The target was a nuclear transport factor 2 family protein from Aurantiacibacter.

Target sequence: MRKFMMSLGALAVFAVHTAAPAQGDQQRSPEQVIASATAAYQARDRARFVAHFADDAIVDANGFSFQGRAQIAEAYAQNFRPDAPTVRVVDREAYGNRVIDTVEYTERGQVYCCTVTAYFVEDGQITYARVTM

Starting minibinder: MELTAEVNADQTLVVDVEREERNEFGDLVYTAESTVKDKEGEPTSVFDAKFIRRGDELRQVNMAGPFFFPIIN

Computed backbone of the complex, before any changes:
């Protein structure tokens, strides 16, 4: 769904880093959110991973659509098994509220590169992700 | 052969296997026409794909990443 992406950093005036004064328990940056979600994934902590998503978040992948935390938790469930592929982030680019990760998966000694995930982060939560391979 | 896999509560994947083979690592690989159906049974996407089958799960070949689909038939 391309239309939910309305603005790019092209209107930098709106993207002024007018962050409120430092608020230690306030919103993390989009990069911090994705780094934290990735760490939960790498630690095989599904509940912590899913907690980074908004209640109504959407993950789109190859014609599949997972809507809401319950479907997202189910979609990722098998990747939290001890024998699931491991992930390494080989590139991360942040553009305002978007974070684009390029990741490498390793399974049984085989390296699969690369999956690209574009995340949208609003108010410290992932609201949308698109997985492309 | 036709397999049905669950994607989530709202979507199923129907895999119409046209060919099966083993790759050099011994994985069973299906070449198939695939249909995603909504919860009313209506097709919403049709595509050709390859899947690795391991036991009761399918994984699309180019999705070494996060998505595995349990076979339900």
């Amino acid at each position: 769904m391309r239309k939910f992406m309305m603005s790019l950093g092209a209107l930098a005036v709106f993207a002024v880093h007018t962050a409120a004064p430092a608020q230690g328990d306030q919103q993390r940056s989009p990069e911090q959110v994705i780094a934290s979600a990735t760490a939960a994934y790498q630690a095989r902590d599904r509940a912590r991973f899913v907690a980074h998503f908004a209640d109504d978040a959407i993950v789109d992948a190859n014609g599949f659509s997972f809507q809401g935390r319950a479907q997202i938790a189910e979609a990722y469930a098998q990747n939290f098994r001890p024998d699931a592929p491991t992930v390494r982030v080989v590139d991360r680019e942040a553009y305002g509220n978007r974070v684009i990760d390029t990741v490498e998966y390793t399974e049984r000694g085989q390296v699969y590169c690369c999956t690209v995930t574009a995340y949208f982060v609003e108010d410290g939560q992932i609201t949308y992700a698109r997985v492309t391979m | 052969m036709e397999l049905t896999a669950e994607v989530n509560a709202d979507q199923t994947l129907v895999v119409d296997v046209e060919r099966e083979e083993r790759n050099e690592f011994g994985d069973l690989v299906y070449t198939a026409e695939s249909t995603v159906k909504d919860k009313e049974g209506e097709p919403t996407s049709v595509f050709d794909a390859k899947f690795i089958r391991r036991g009761d799960e399918l994984r699309q070949v180019n999705m070494a990443g996060p998505f595995f689909f349990p076979i339900i038939n």

All structures and binding outcomes described here were computed, and none was measured.

## Candidate 1: positions 13 and 68

With L to S at position 13 and F to I at position 68 of the binder, predicted affinity stayed about flat. L13 had packed against the target's F64, which serine only grazed. F68 had rested on the target's Q78, N79 and P85, while isoleucine reached only Q78. New packing between the binder's Q60 and the target's F64 may have offset these losses. The starting design remained the incumbent, the best so far.

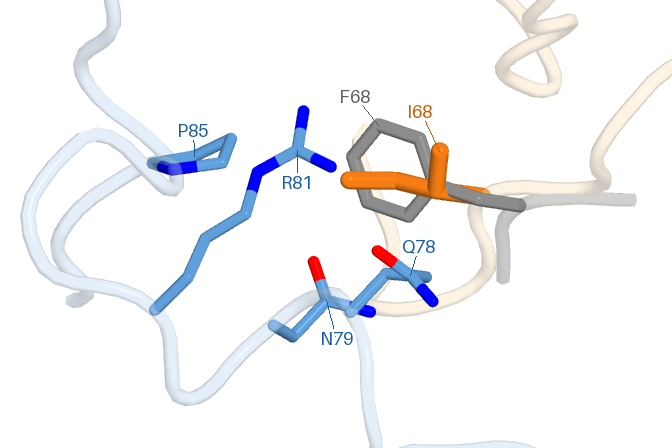
F to I at position 68, with the old side chain in gray, the new in orange, and the target's Q78, N79, R81 and P85 in blue. Here and below, any dashes link polar atoms that lie close in one sampled model; the text goes by what most predictions agree on, which may be fewer bonds.

## Candidate 2: position 64

Following A to V at position 64, the target was predicted to be bound about as well as by the incumbent. This loop alanine lay against the target's Y105 and Y112. Valine kept both and reached the target's P85 too, but the extra contact brought no clear benefit, and alanine stayed.

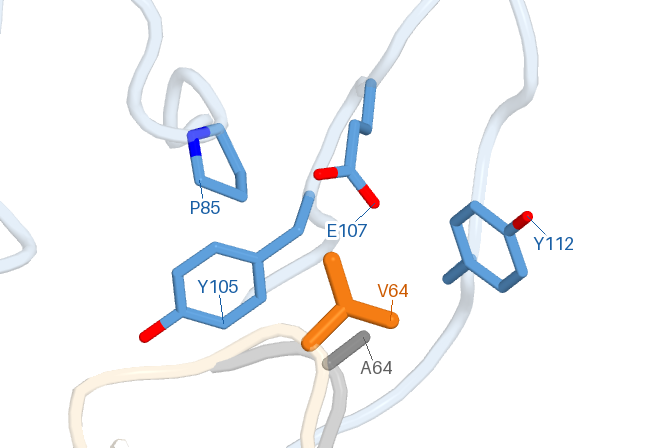
A to V at position 64, beside the target's P85, Y105 and Y112.

## Candidate 3: position 67

F to Y at position 67 left the binder's modelled hold much as it was. The loop phenylalanine had nestled among the target's A61, F66, A75, Y76 and V131. Tyrosine kept only Y76 but hydrogen-bonded to it, and other hydrogen bonds appeared elsewhere. Polar gains may have balanced the lost packing, and the substitution was not kept.

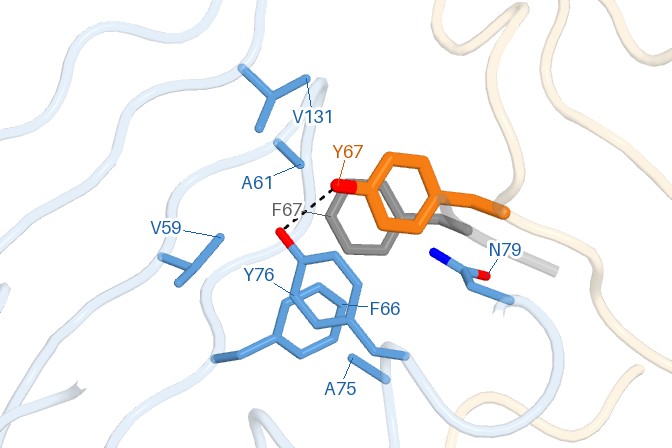
F to Y at position 67, among the target's A61, F66, A75, Y76 and V131.

## Candidate 4: position 27

D to N at position 27 sent predicted affinity down. The binder's D27 had formed a salt bridge with the target's R108. Asparagine has a similar shape but no charge, so losing that attraction is a plausible cause, though the candidate could not be placed reliably enough to check.

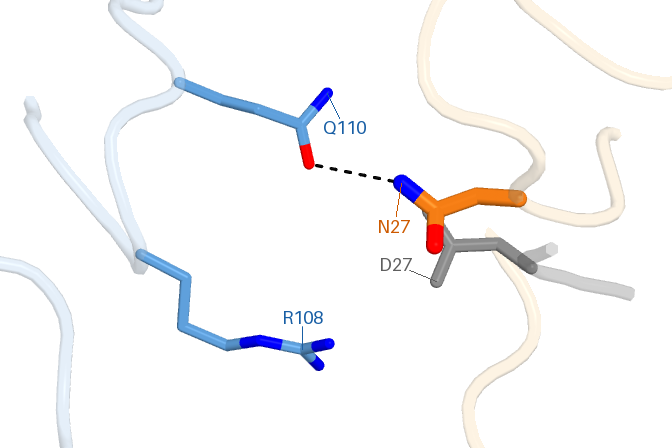
D to N at position 27, near the target's R108 and Q110.

## Candidate 5: positions 27 and 68

After D to R at position 27 and F to E at position 68, the target was expected to be bound less well than by the incumbent. No trustworthy arrangement of the complex emerged. Arginine might repel the target's R108, and glutamate might pack poorly where the ring had been, but neither effect was isolated.

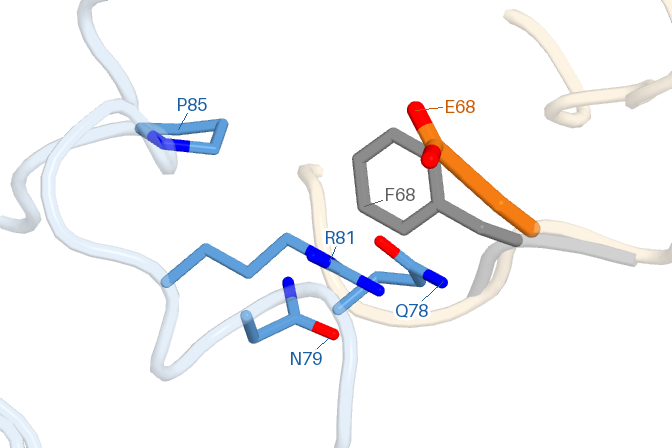
F to E at position 68, with the target's Q78, N79, R81 and P85.

## Candidate 6: position 68

F to W at position 68 tightened the binder's predicted hold, making this candidate the incumbent. Tryptophan packed against the target's Q78 alone, whereas phenylalanine had also met N79 and P85. Its broader ring may cover the glutamine better, but the contacts do not by themselves explain the gain.

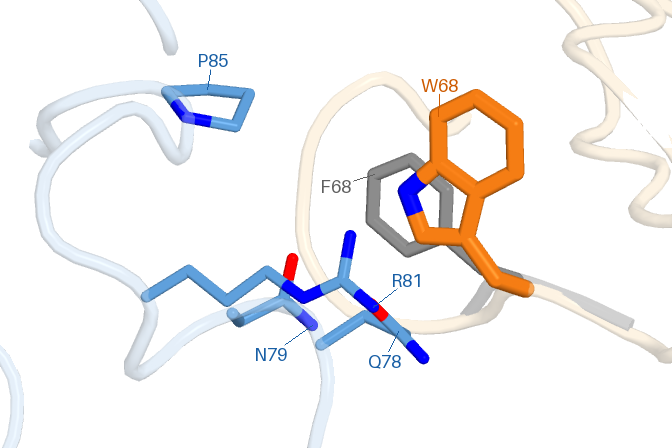
F to W at position 68, with the target's Q78, N79, R81 and P85.

## Candidate 7: position 9

With A to F at position 9, computed affinity fell. The loop alanine had just brushed the target's Q71. Phenylalanine found no lasting partner, and the binder's neighboring N8 lost its own packing against Q71, suggesting that the bulky ring disturbed the loop and offered nothing in return.

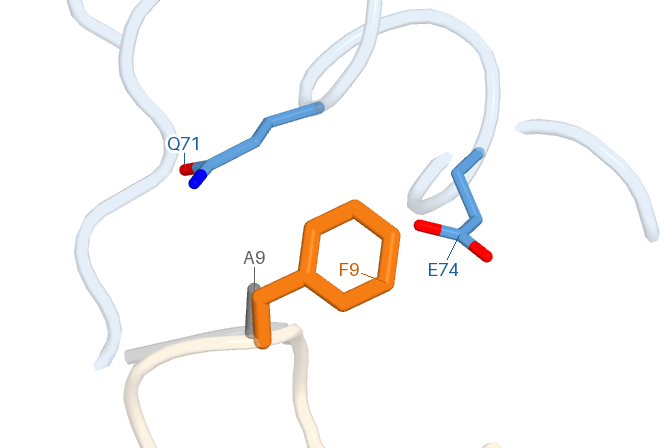
A to F at position 9, near the target's Q71 and E74.

## Candidate 8: positions 61 and 64

Following V to A at position 61 and A to P at position 64, the target was predicted to be bound better than by the incumbent. V61 had made no steady contact, while alanine lightly touched the target's Y112. A64 had by now been packing only against Y112, and proline added the target's Y105. Proline sits well against aromatic rings and may have stiffened the loop, but either substitution could have supplied the gain. Both were carried forward.

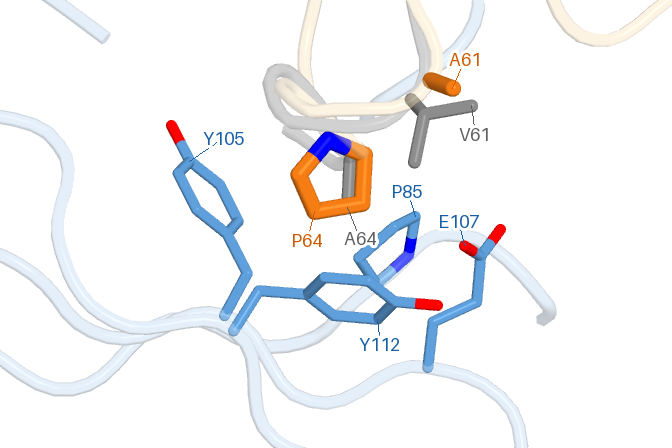
A to P at position 64 and V to A at position 61, by the target's Y105 and Y112.

## Candidate 9: position 66

P to A at position 66 made the modelled grip far tighter. The backbone hydrogen bond to the target's N79 survived, while the side chain traded the target's Y76 for M133. The binder's P64 and E57 gained packing against the target's P85 and Q78, respectively, although the binder's F67 lost the target's A61. Releasing proline's backbone constraint may have let the loop settle more comfortably. This became the incumbent.

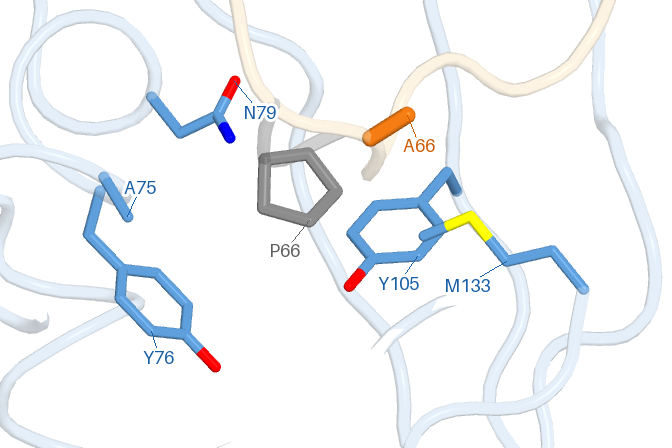
P to A at position 66, with the target's Y76, N79 and M133.

## Candidate 10: position 67

F to R at position 67 drove predicted affinity sharply down. Arginine still touched the target's F66 and A75 but lost Y76, and the binder's D10 and Q11 lost hydrogen bonds to the target's Q71 and G63. A charged side chain was probably a poor match for this largely hydrophobic patch, which had accepted both aromatic rings.

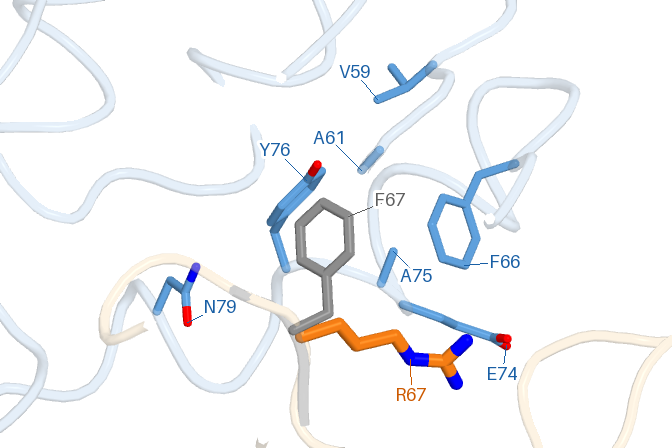
F to R at position 67, among the target's F66, A75 and Y76.

## Candidate 11: positions 60 and 68

After Q to N at position 60 and W to Y at position 68, the target was expected to be bound far more weakly than by the incumbent. The shorter asparagine gave up glutamine's faint contacts with the target's N62 and F64. Tyrosine, like tryptophan, lay against the target's Q78. These small differences did not account for so large a drop.

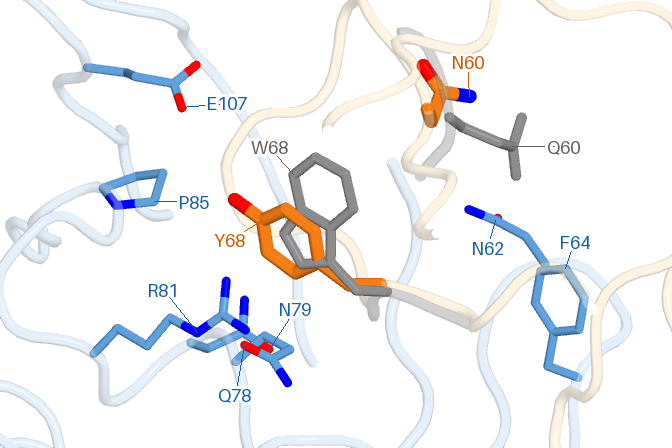
W to Y at position 68 and Q to N at position 60, with the target's N62, F64 and Q78.

## Candidate 12: positions 25 and 59

F to E at position 25 and R to E at position 59 left the computed hold far looser. E25 replaced packing against the target's R108 with a salt bridge to it. However, R59 had been paired with the target's E107, and E59 now put two negative charges together. The binder's N8 and Q11 also lost hydrogen bonds to the target's backbone. Repulsion may have outweighed the new bridge, though neither substitution was tried alone.

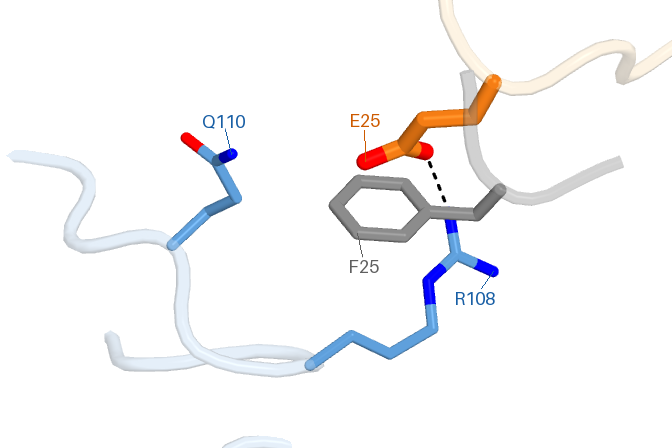
F to E at position 25, near the target's R108 and Q110.

## Candidate 13: position 68

With W to Y at position 68 alone, predicted affinity went down. Packing against the target's Q78 persisted, but the binder's G65 lost its backbone hydrogen bond to the target's N79, so tryptophan may help seat the adjacent loop. The drop was smaller than in candidate 11, hinting that asparagine at position 60 had added a cost there.

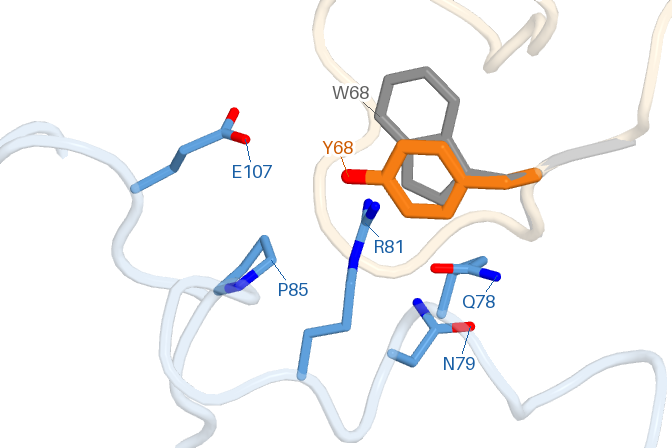
W to Y at position 68, beside the target's Q78, N79 and R81.

## Candidate 14: position 60

Following Q to T at position 60, the target was predicted to be bound less well than by the incumbent. Like asparagine, threonine lost the light contacts with the target's N62 and F64. Glutamine's reach may have mattered more than those glancing touches suggested.

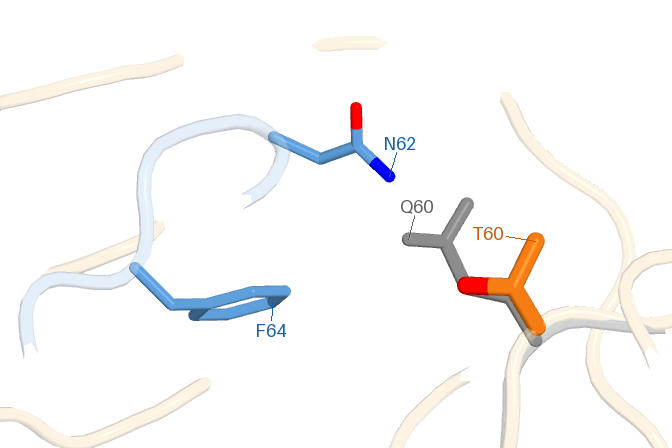
Q to T at position 60, near the target's N62 and F64.

## Candidate 15: positions 60 and 66

Q to L at position 60 and A to P at position 66 greatly loosened the modelled hold. Leucine grazed the target's N62 and F64 as glutamine had. Proline returned to the target's Y76 in place of M133, and the binder's positions 65 and 66 both lost backbone hydrogen bonds to the target's N79. Candidate 9 points to proline as the likely culprit, although leucine may have contributed.

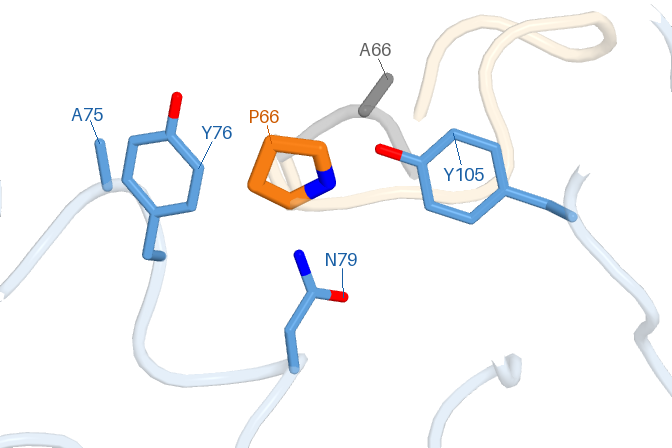
A to P at position 66, with the old binder laid onto the new pose beside the target's Y76 and N79.

## Candidate 16: positions 64 and 69

With P to D at position 64 and F to Y at position 69, computed affinity fell steeply. P64 had fitted among the target's P85, Y105, E107 and Y112, and F69 against the target's F64 and F66. The new complex was too uncertain to interpret. Aspartate near E107, a hydroxyl against the phenylalanines, or both could have been responsible.

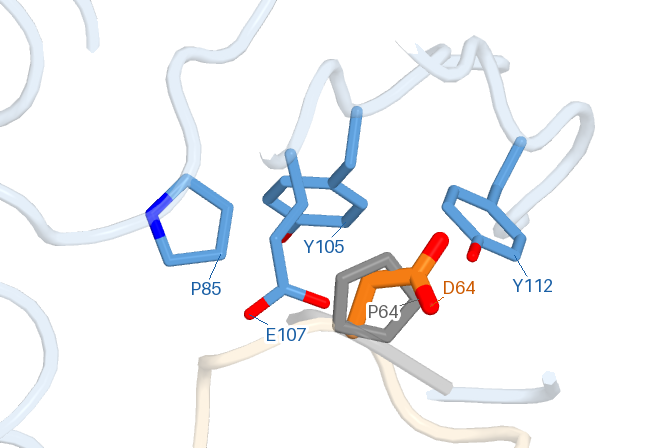
P to D at position 64, with the candidate laid onto the earlier design's pose by the target's P85, Y105, E107 and Y112.

## Candidate 17: position 66

After A to E at position 66, the target was expected to be bound more weakly than by the incumbent. Glutamate still packed against the target's M133 but lost the backbone hydrogen bond to N79, and the binder's E57 left the target's Q78. The longer, charged side chain may have nudged the loop out of place, and alanine was retained.

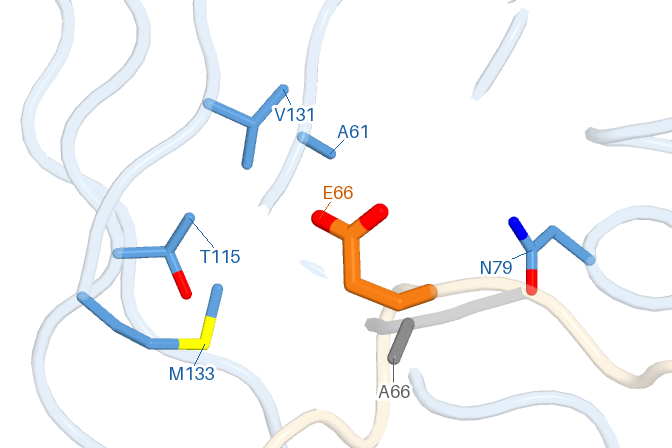
A to E at position 66, with the target's N79, V131 and M133.

## What the predictions favor

Candidate 9 was the best overall, with a confidently modelled interface and far better predicted binding than the start. It carried V to A at position 61, A to P at position 64, P to A at position 66 and F to W at position 68.

Final minibinder: MELTAEVNADQTLVVDVEREERNEFGDLVYTAESTVKDKEGEPTSVFDAKFIRRGDELRQANMPGAFWFPIIN

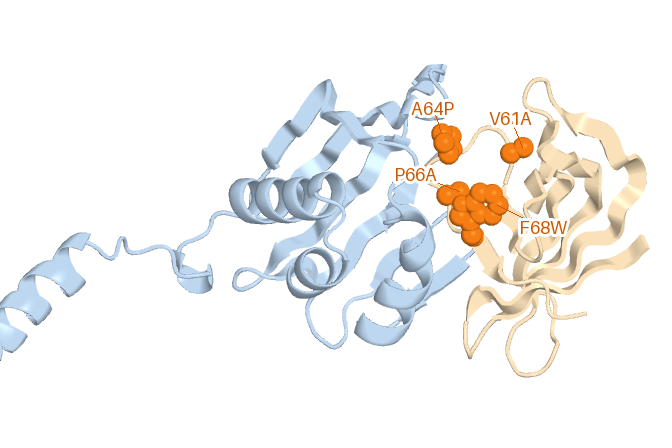
The whole final complex, with the target in pale blue, the binder in pale orange and side chains that differ from the start as orange spheres.

The predictions favor a binder loop that offers its backbone to the target's N79, with a small alanine at position 66 rather than proline or glutamate. They favor proline at 64, against the target's Y105 and Y112, together with alanine at 61. Binder position 67 suits an aromatic ring, 68 did best with tryptophan against the target's Q78, and 60 did best with glutamine.

Around that loop, the binder's hydrophobic V7, L13, V36 and F69 covered the target's F64, while its polar N8, D10 and Q11 supplied hydrogen bonds, though most of these were never varied. The predictions also favor keeping complementary charges: the binder's D27 opposite the target's R108, and its R54 and R59 opposite the target's E107. They argue against removing the charge at binder position 27, shortening the side chain at 60, adding bulk at 9 or placing arginine at 67, and, less certainly, against acidic residues near the target's E107.